Designing an antibody against a halobacterial output domain

An arginine stands on a loop just ahead of a helix, offering a positive charge in an otherwise rather acidic protein. That protein, our target, is a halobacterial output domain-containing protein from Salinadaptatus halalkaliphilus, possibly just one domain of it.

The target sequence is: MSDPTESQSHTTTRPISERVIRAVASHEGRDPLDLEPPLYDAINPESLDALFKQDTVDGRLTFEWQGYRIDVTADGSVDLTKR

The starting antibody Fv is: VH: QVKLVQSGAEVKKPGASVKVSCKASGYTYGYYSTAWVRQAPGQGLEWIGEIYHFDGETNYAQKFQGRATMTADTSTSTVYMELSSLRSEDTAVYYCAREDIYRYGEFVWGQGTTVTVSS VL: DIQMTQSPSSLSASVGDRVTITCQASQDIDNYLNWYQQKPGKAPKLLIYYGKRLSSGVPSRFSGSGSGTDYTFTISSLQPEDIATYYCQQDDDDPSTFGGGTKVEIK

Every structure and outcome here is a computer prediction, not a measurement. Binder residues carry H: or L: for the heavy or light chain, numbered sequentially along each. Target residues, such as that arginine, Arg14, have no prefix. Each trial is compared with the parent sequence, the best design up to that point.

What does H:Tyr31→Asn/H:Thr58→Ser do? The CDR-H1 tyrosine lies against Glu46 and Asp49, hydrogen bonding to the latter, while the CDR-H2 threonine grazes Thr13. Predicted affinity is about the same, so the parent sequence stays. The asparagine hydrogen bonds to Glu46 instead, perhaps a fair exchange on this acidic helix, and the serine still grazes Thr13.

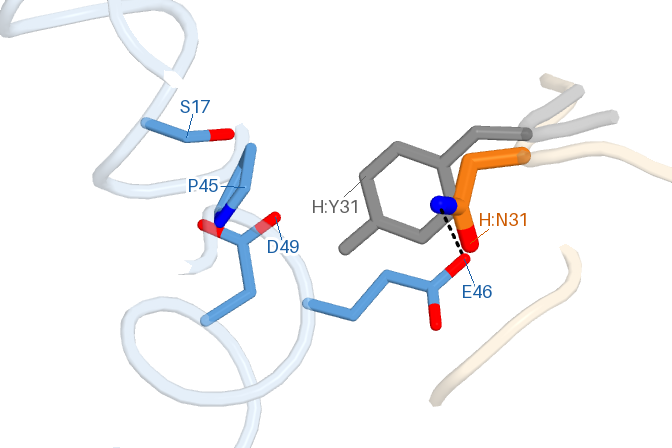
H:Tyr31→Asn near Glu46 and Asp49, with the old side chain gray, the new one orange and target residues blue. In every panel, a dashed line is a polar contact in that particular model; the description keeps to bonds found in a majority of the models.

Is there room for a hydroxyl in H:Phe54→Tyr? This CDR-H2 ring rests on Pro15 and Asp49. The design ranks level and is set aside. Tyrosine keeps both contacts, and its hydroxyl finds no evident partner.

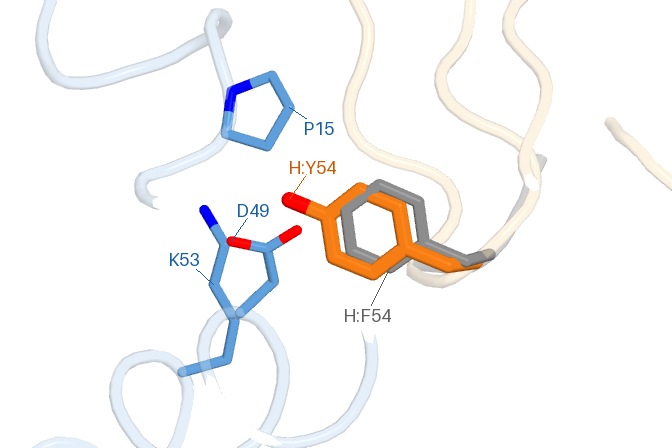
H:Phe54→Tyr with Pro15, Asp49 and Lys53.

How about L:Tyr49→Lys in the framework, where the tyrosine leans on Leu33? The mutation is predicted to strengthen binding and enters the parent sequence. Lysine keeps the Leu33 contact, and L:Arg53 now joins it there. Extra positive charge may suit nearby Asp31 and Asp34, although the lysine shows no salt bridge.

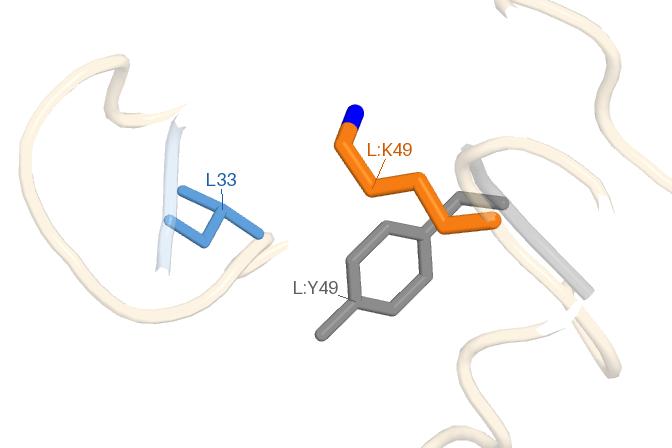
L:Tyr49→Lys beside Leu33.

What follows from H:Glu50→Tyr/H:Glu57→Tyr/H:Tyr104→Leu? In CDR-H2, H:Glu50 brushes Thr13 and H:Glu57 has no stable partner; in CDR-H3, H:Tyr104 only skims Leu33. The combination is computed to be unfavorable and is dropped. H:Tyr50 still brushes Thr13, H:Tyr57 settles against it, and H:Leu104 meets Leu33, while L:Asp94 loses a hydrogen bond to Thr12. Two new rings may crowd the loop, but no single mutation can be blamed.

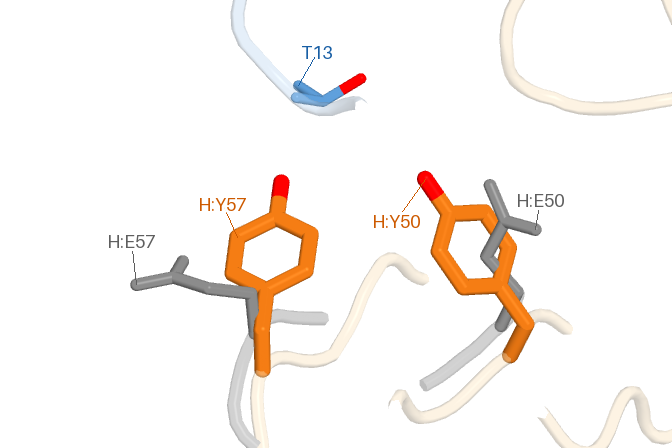
H:Glu57→Tyr and H:Glu50→Tyr around Thr13.

What happens with H:Phe54→Leu/H:Tyr102→Gly? In the current parent sequence, the phenylalanine covers Asp49 and Ala50, while the CDR-H3 tyrosine sits on Ile21 and Pro45 and hydrogen bonds to Ser17. Predicted affinity is lower, and neither is kept. Leucine shifts to Glu46, and glycine hardly reaches Tyr40 and Pro45. Uncovering a hydrophobic patch is a plausible cost, though both rings leave together.

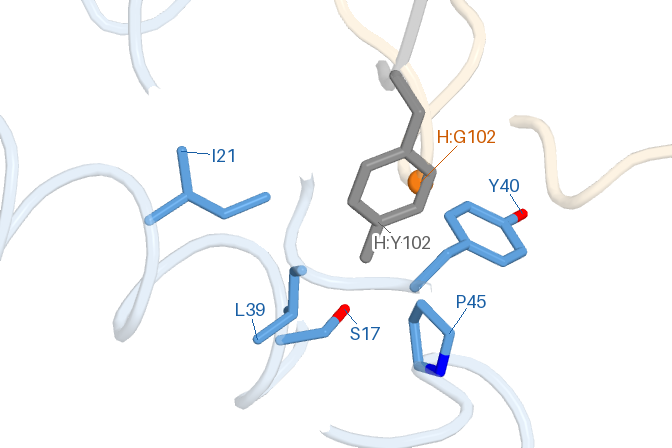
H:Tyr102→Gly with Ser17, Ile21 and Pro45.

Which way does L:Tyr32→Glu go? This CDR-L1 ring lies against Arg22 and Pro32. The design ranks far worse and is discarded. No reliable pose emerges, so new contacts cannot be described. Glutamate could in principle pair with arginine, but the likely need here is a broad aromatic face for arginine and proline to rest on.

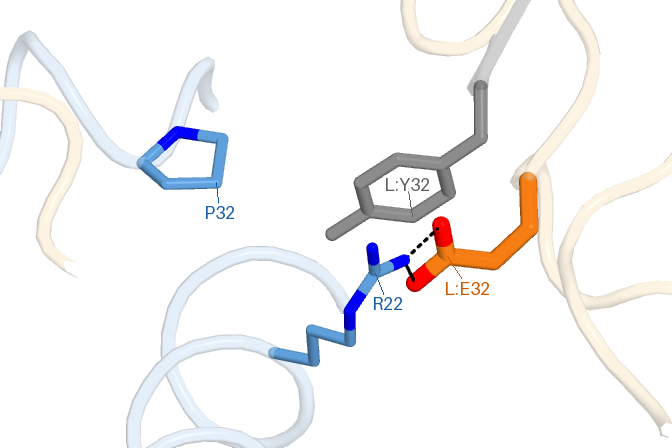
L:Tyr32→Glu with Arg22 and Pro32.

What about L:Asp91→Leu in CDR-L3? The aspartate holds Arg22 through a salt bridge and a backbone hydrogen bond. The mutation is predicted to weaken binding and is left behind. Only the backbone bond survives, and a greasy, branched side chain probably makes a poor neighbor for the charged arginine.

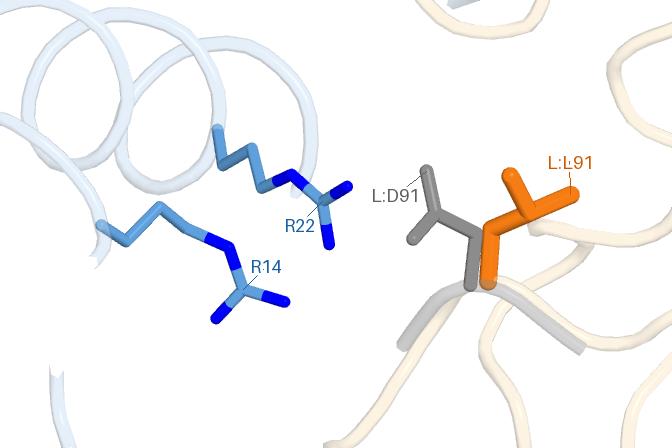
L:Asp91→Leu with Arg14 and Arg22.

And H:Phe54→Leu/H:Tyr102→Glu? Again the old rings cover Asp49 and Ala50, and Ser17, Ile21 and Pro45, respectively. This pair is predicted to impair binding, leaving the parent sequence in place. Leucine moves to Glu46. Glutamate retains Pro45 but loses Ser17 and Ile21, and its charge lands near Glu46, where repulsion may add to the cost.

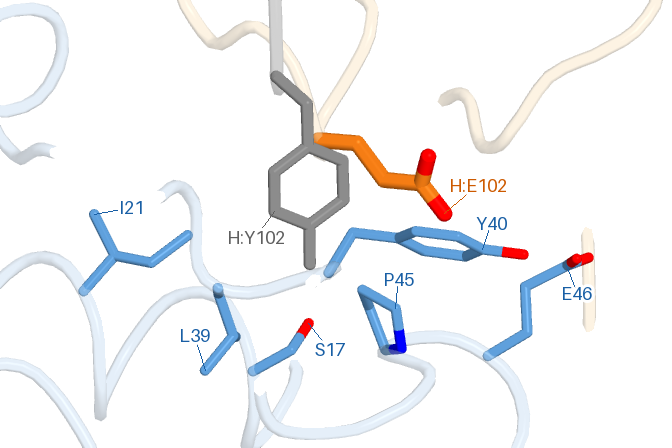
H:Tyr102→Glu with Ser17, Ile21, Pro45 and Glu46.

Where does H:Phe54→Val/L:Asp93→Gln lead? The ring contacts Asp49 and Ala50, and the CDR-L3 aspartate just reaches Arg14. The design ranks worse and is rejected. Valine shifts to Glu46, glutamine skims Thr11 and Arg14, and hydrogen bonds from H:Tyr31 to Asp49 and from L:Asp94 to Thr12 disappear. Every aliphatic replacement of H:Phe54 so far accompanies a loss, suggesting that the ring matters, but none is tested alone.

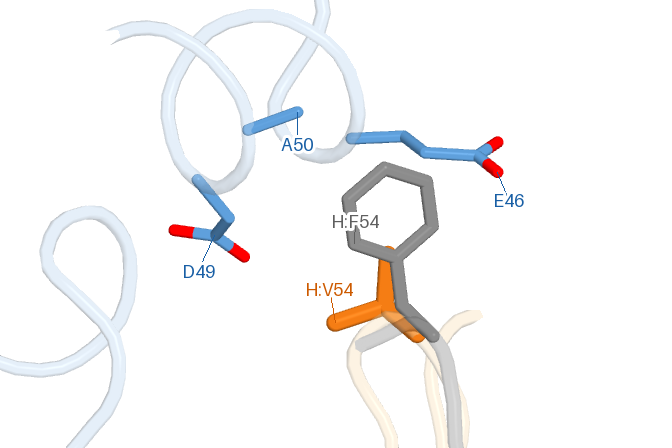
H:Phe54→Val with Glu46, Asp49 and Ala50.

Does H:Asn59→Thr make a difference? This CDR-H2 asparagine rests against Thr13. Predicted affinity hardly moves, and the asparagine stays. Threonine makes lighter contact and L:Asp94 loses its bond to Thr12, so neither interaction seems decisive.

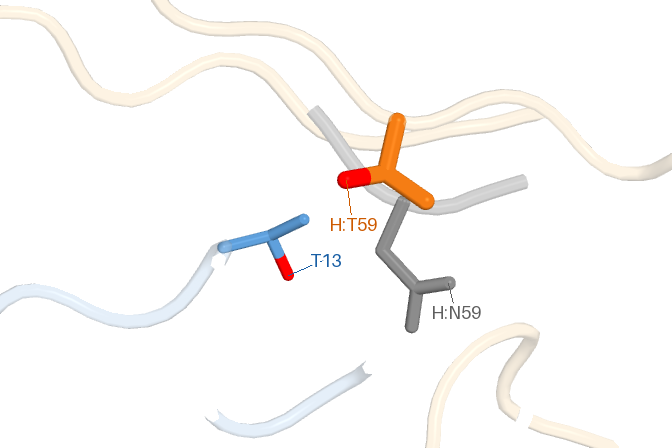
H:Asn59→Thr beside Thr13.

What comes of H:Asp55→Ala/H:Arg103→Leu/L:Asp94→Tyr? H:Asp55 in CDR-H2 lies against Lys53, H:Arg103 in CDR-H3 grazes Leu33, and L:Asp94 in CDR-L3 hydrogen bonds to Thr12. The set is computed to be favorable, and all three join the parent sequence. Alanine only brushes Lys53 and leucine has no lasting contact, but tyrosine spreads over Thr12 and Arg14 and hydrogen bonds to the arginine. That larger contact is an appealing explanation, though the trial cannot apportion credit.

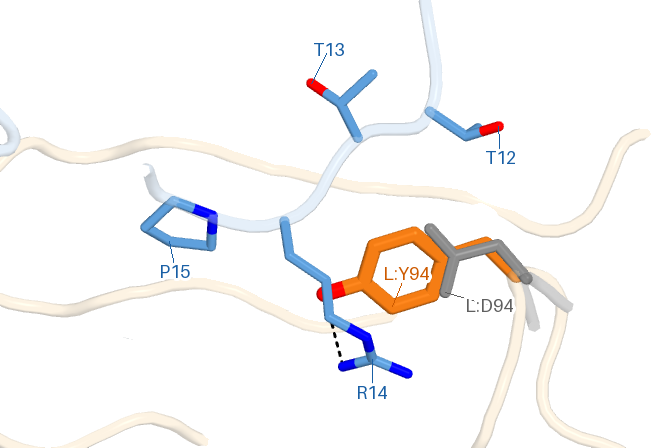
L:Asp94→Tyr with Thr12, Thr13, Arg14 and Pro15.

How does nearby L:Asp92→Tyr fare? The aspartate binds Arg14 through its own backbone. The design ranks about the same and is not carried forward. Tyrosine keeps that hydrogen bond and adds a backbone bond to Arg22. Since the main chain makes these contacts, the side chain probably matters little.

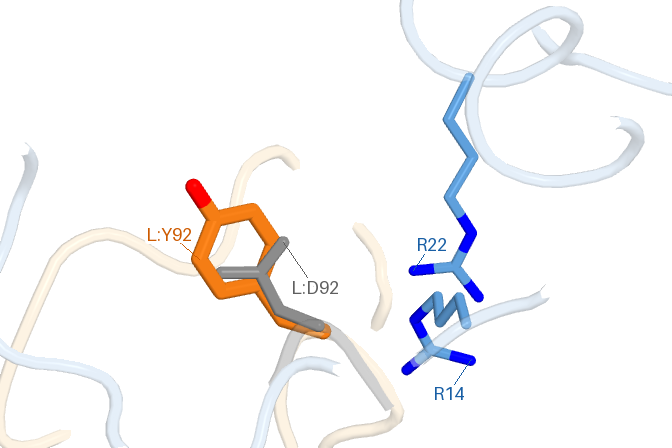
L:Asp92→Tyr with Arg14 and Arg22.

What should we expect of L:Asp91→Asn? The aspartate now forms salt bridges and backbone hydrogen bonds with both Arg14 and Arg22. The mutation is computed to be neutral, and aspartate remains. Only the backbone bond to Arg22 persists, so the salt bridges appear dispensable. Leucine's earlier cost may reflect lost polarity more than lost charge, although the parent sequence has since changed.

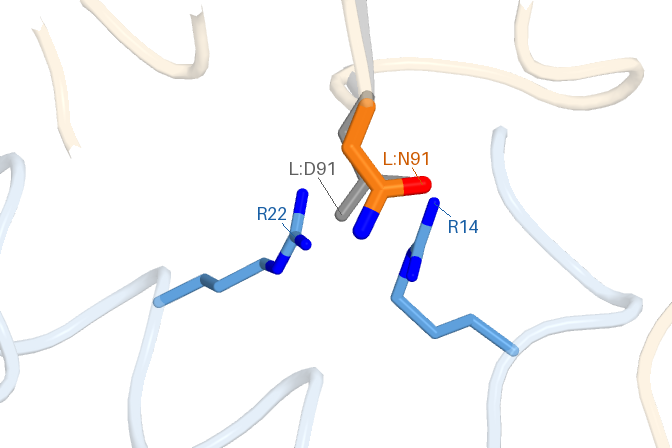
L:Asp91→Asn with Arg14 and Arg22.

What is the effect of H:Tyr31→Phe/H:Gly56→Asn? The tyrosine touches Pro45, Glu46 and Asp49 and hydrogen bonds to Asp49; the CDR-H2 glycine has no regular partner. Predicted affinity is lower, so both are dropped. Phenylalanine retains only Glu46, and H:Asn56 gains no steady contact. Unlike tyrosine or asparagine at H:31, phenylalanine cannot donate a hydrogen bond to the acidic helix. That may explain the result, but replacing glycine could also strain its loop.

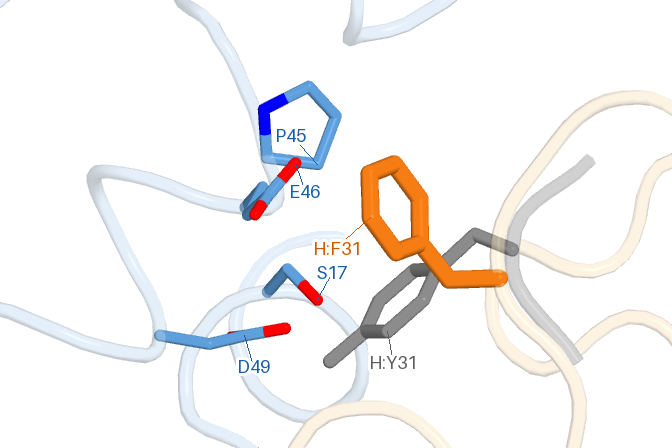
H:Tyr31→Phe with Pro45, Glu46 and Asp49.

Does a methyl group register in H:Gly105→Ala? This CDR-H3 glycine sits at the edge of Leu33. Predicted binding is essentially unchanged, and glycine is retained. Alanine makes no consistent contact, as might be expected at the interface's margin.

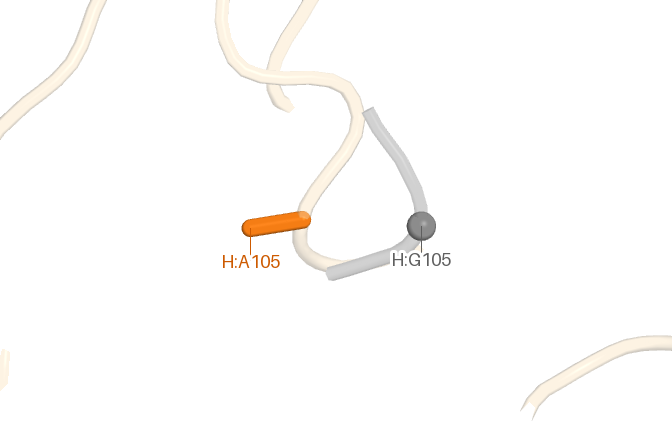
H:Gly105→Ala, with no target residue near enough to draw.

How does H:Glu57→Leu/L:Ser96→Asp turn out? The glutamate now lies against Pro15 and Lys53, while the CDR-L3 serine has no stable target contact. The pair is predicted to improve binding and is adopted. Leucine keeps both contacts with a more hydrophobic side chain, and the new aspartate forms a salt bridge with Arg14, while L:Asp91 loses its bridges to both arginines. Better packing, a better placed charge, or both could be responsible.

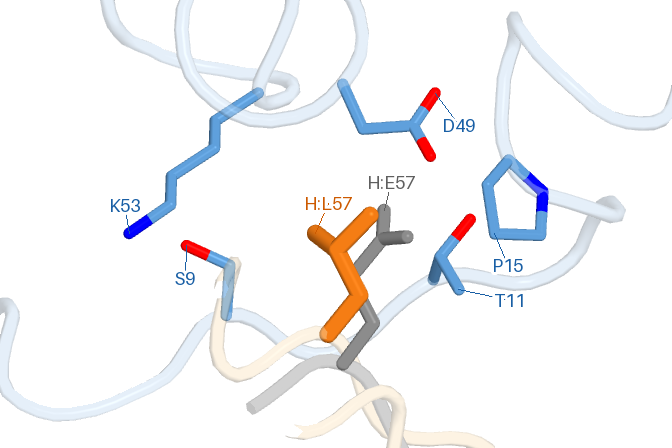
H:Glu57→Leu with Pro15, Asp49 and Lys53.

This design is the overall best, carrying H:Asp55→Ala/H:Glu57→Leu/H:Arg103→Leu/L:Tyr49→Lys/L:Asp94→Tyr/L:Ser96→Asp. It ranks far better than the start, though its predicted interface is only moderately confident.

Its sequence is: VH: QVKLVQSGAEVKKPGASVKVSCKASGYTYGYYSTAWVRQAPGQGLEWIGEIYHFAGLTNYAQKFQGRATMTADTSTSTVYMELSSLRSEDTAVYYCAREDIYLYGEFVWGQGTTVTVSS VL: DIQMTQSPSSLSASVGDRVTITCQASQDIDNYLNWYQQKPGKAPKLLIKYGKRLSSGVPSRFSGSGSGTDYTFTISSLQPEDIATYYCQQDDDYPDTFGGGTKVEIK

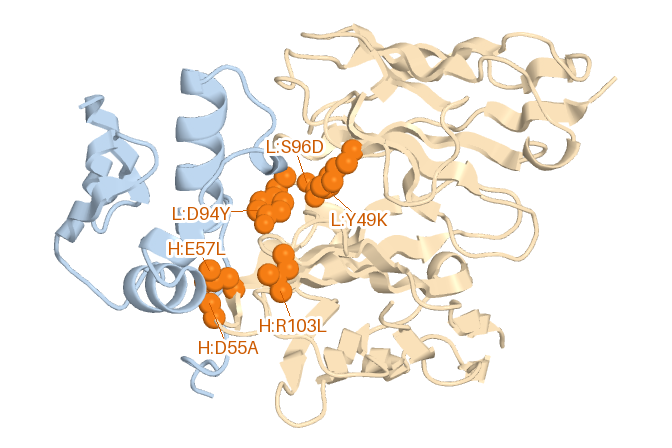
The final complex, with the target pale blue, the binder pale orange and the mutated side chains as orange spheres.

So what does this target want? The predictions favor an aromatic ring at L:32 against Arg22 and Pro32, and lysine at L:49 by Leu33, both supported by single mutations. Around Arg14 and Arg22, they favor a small polar residue at L:91, charged or not, while L:92 works through its backbone.

With less certainty, because the mutations came in groups, they favor tyrosine at L:94 and aspartate at L:96 around Arg14, leucine at H:57 on Pro15, an aromatic ring at H:54, tyrosine at H:102 over Ile21 and Pro45, and a hydrogen bond donor at H:31 facing Glu46 and Asp49. They argue most strongly against glutamate at L:32, plainly against leucine at L:91, and more tentatively against shrinking the rings at H:54 and H:102 or placing an acid beside Glu46.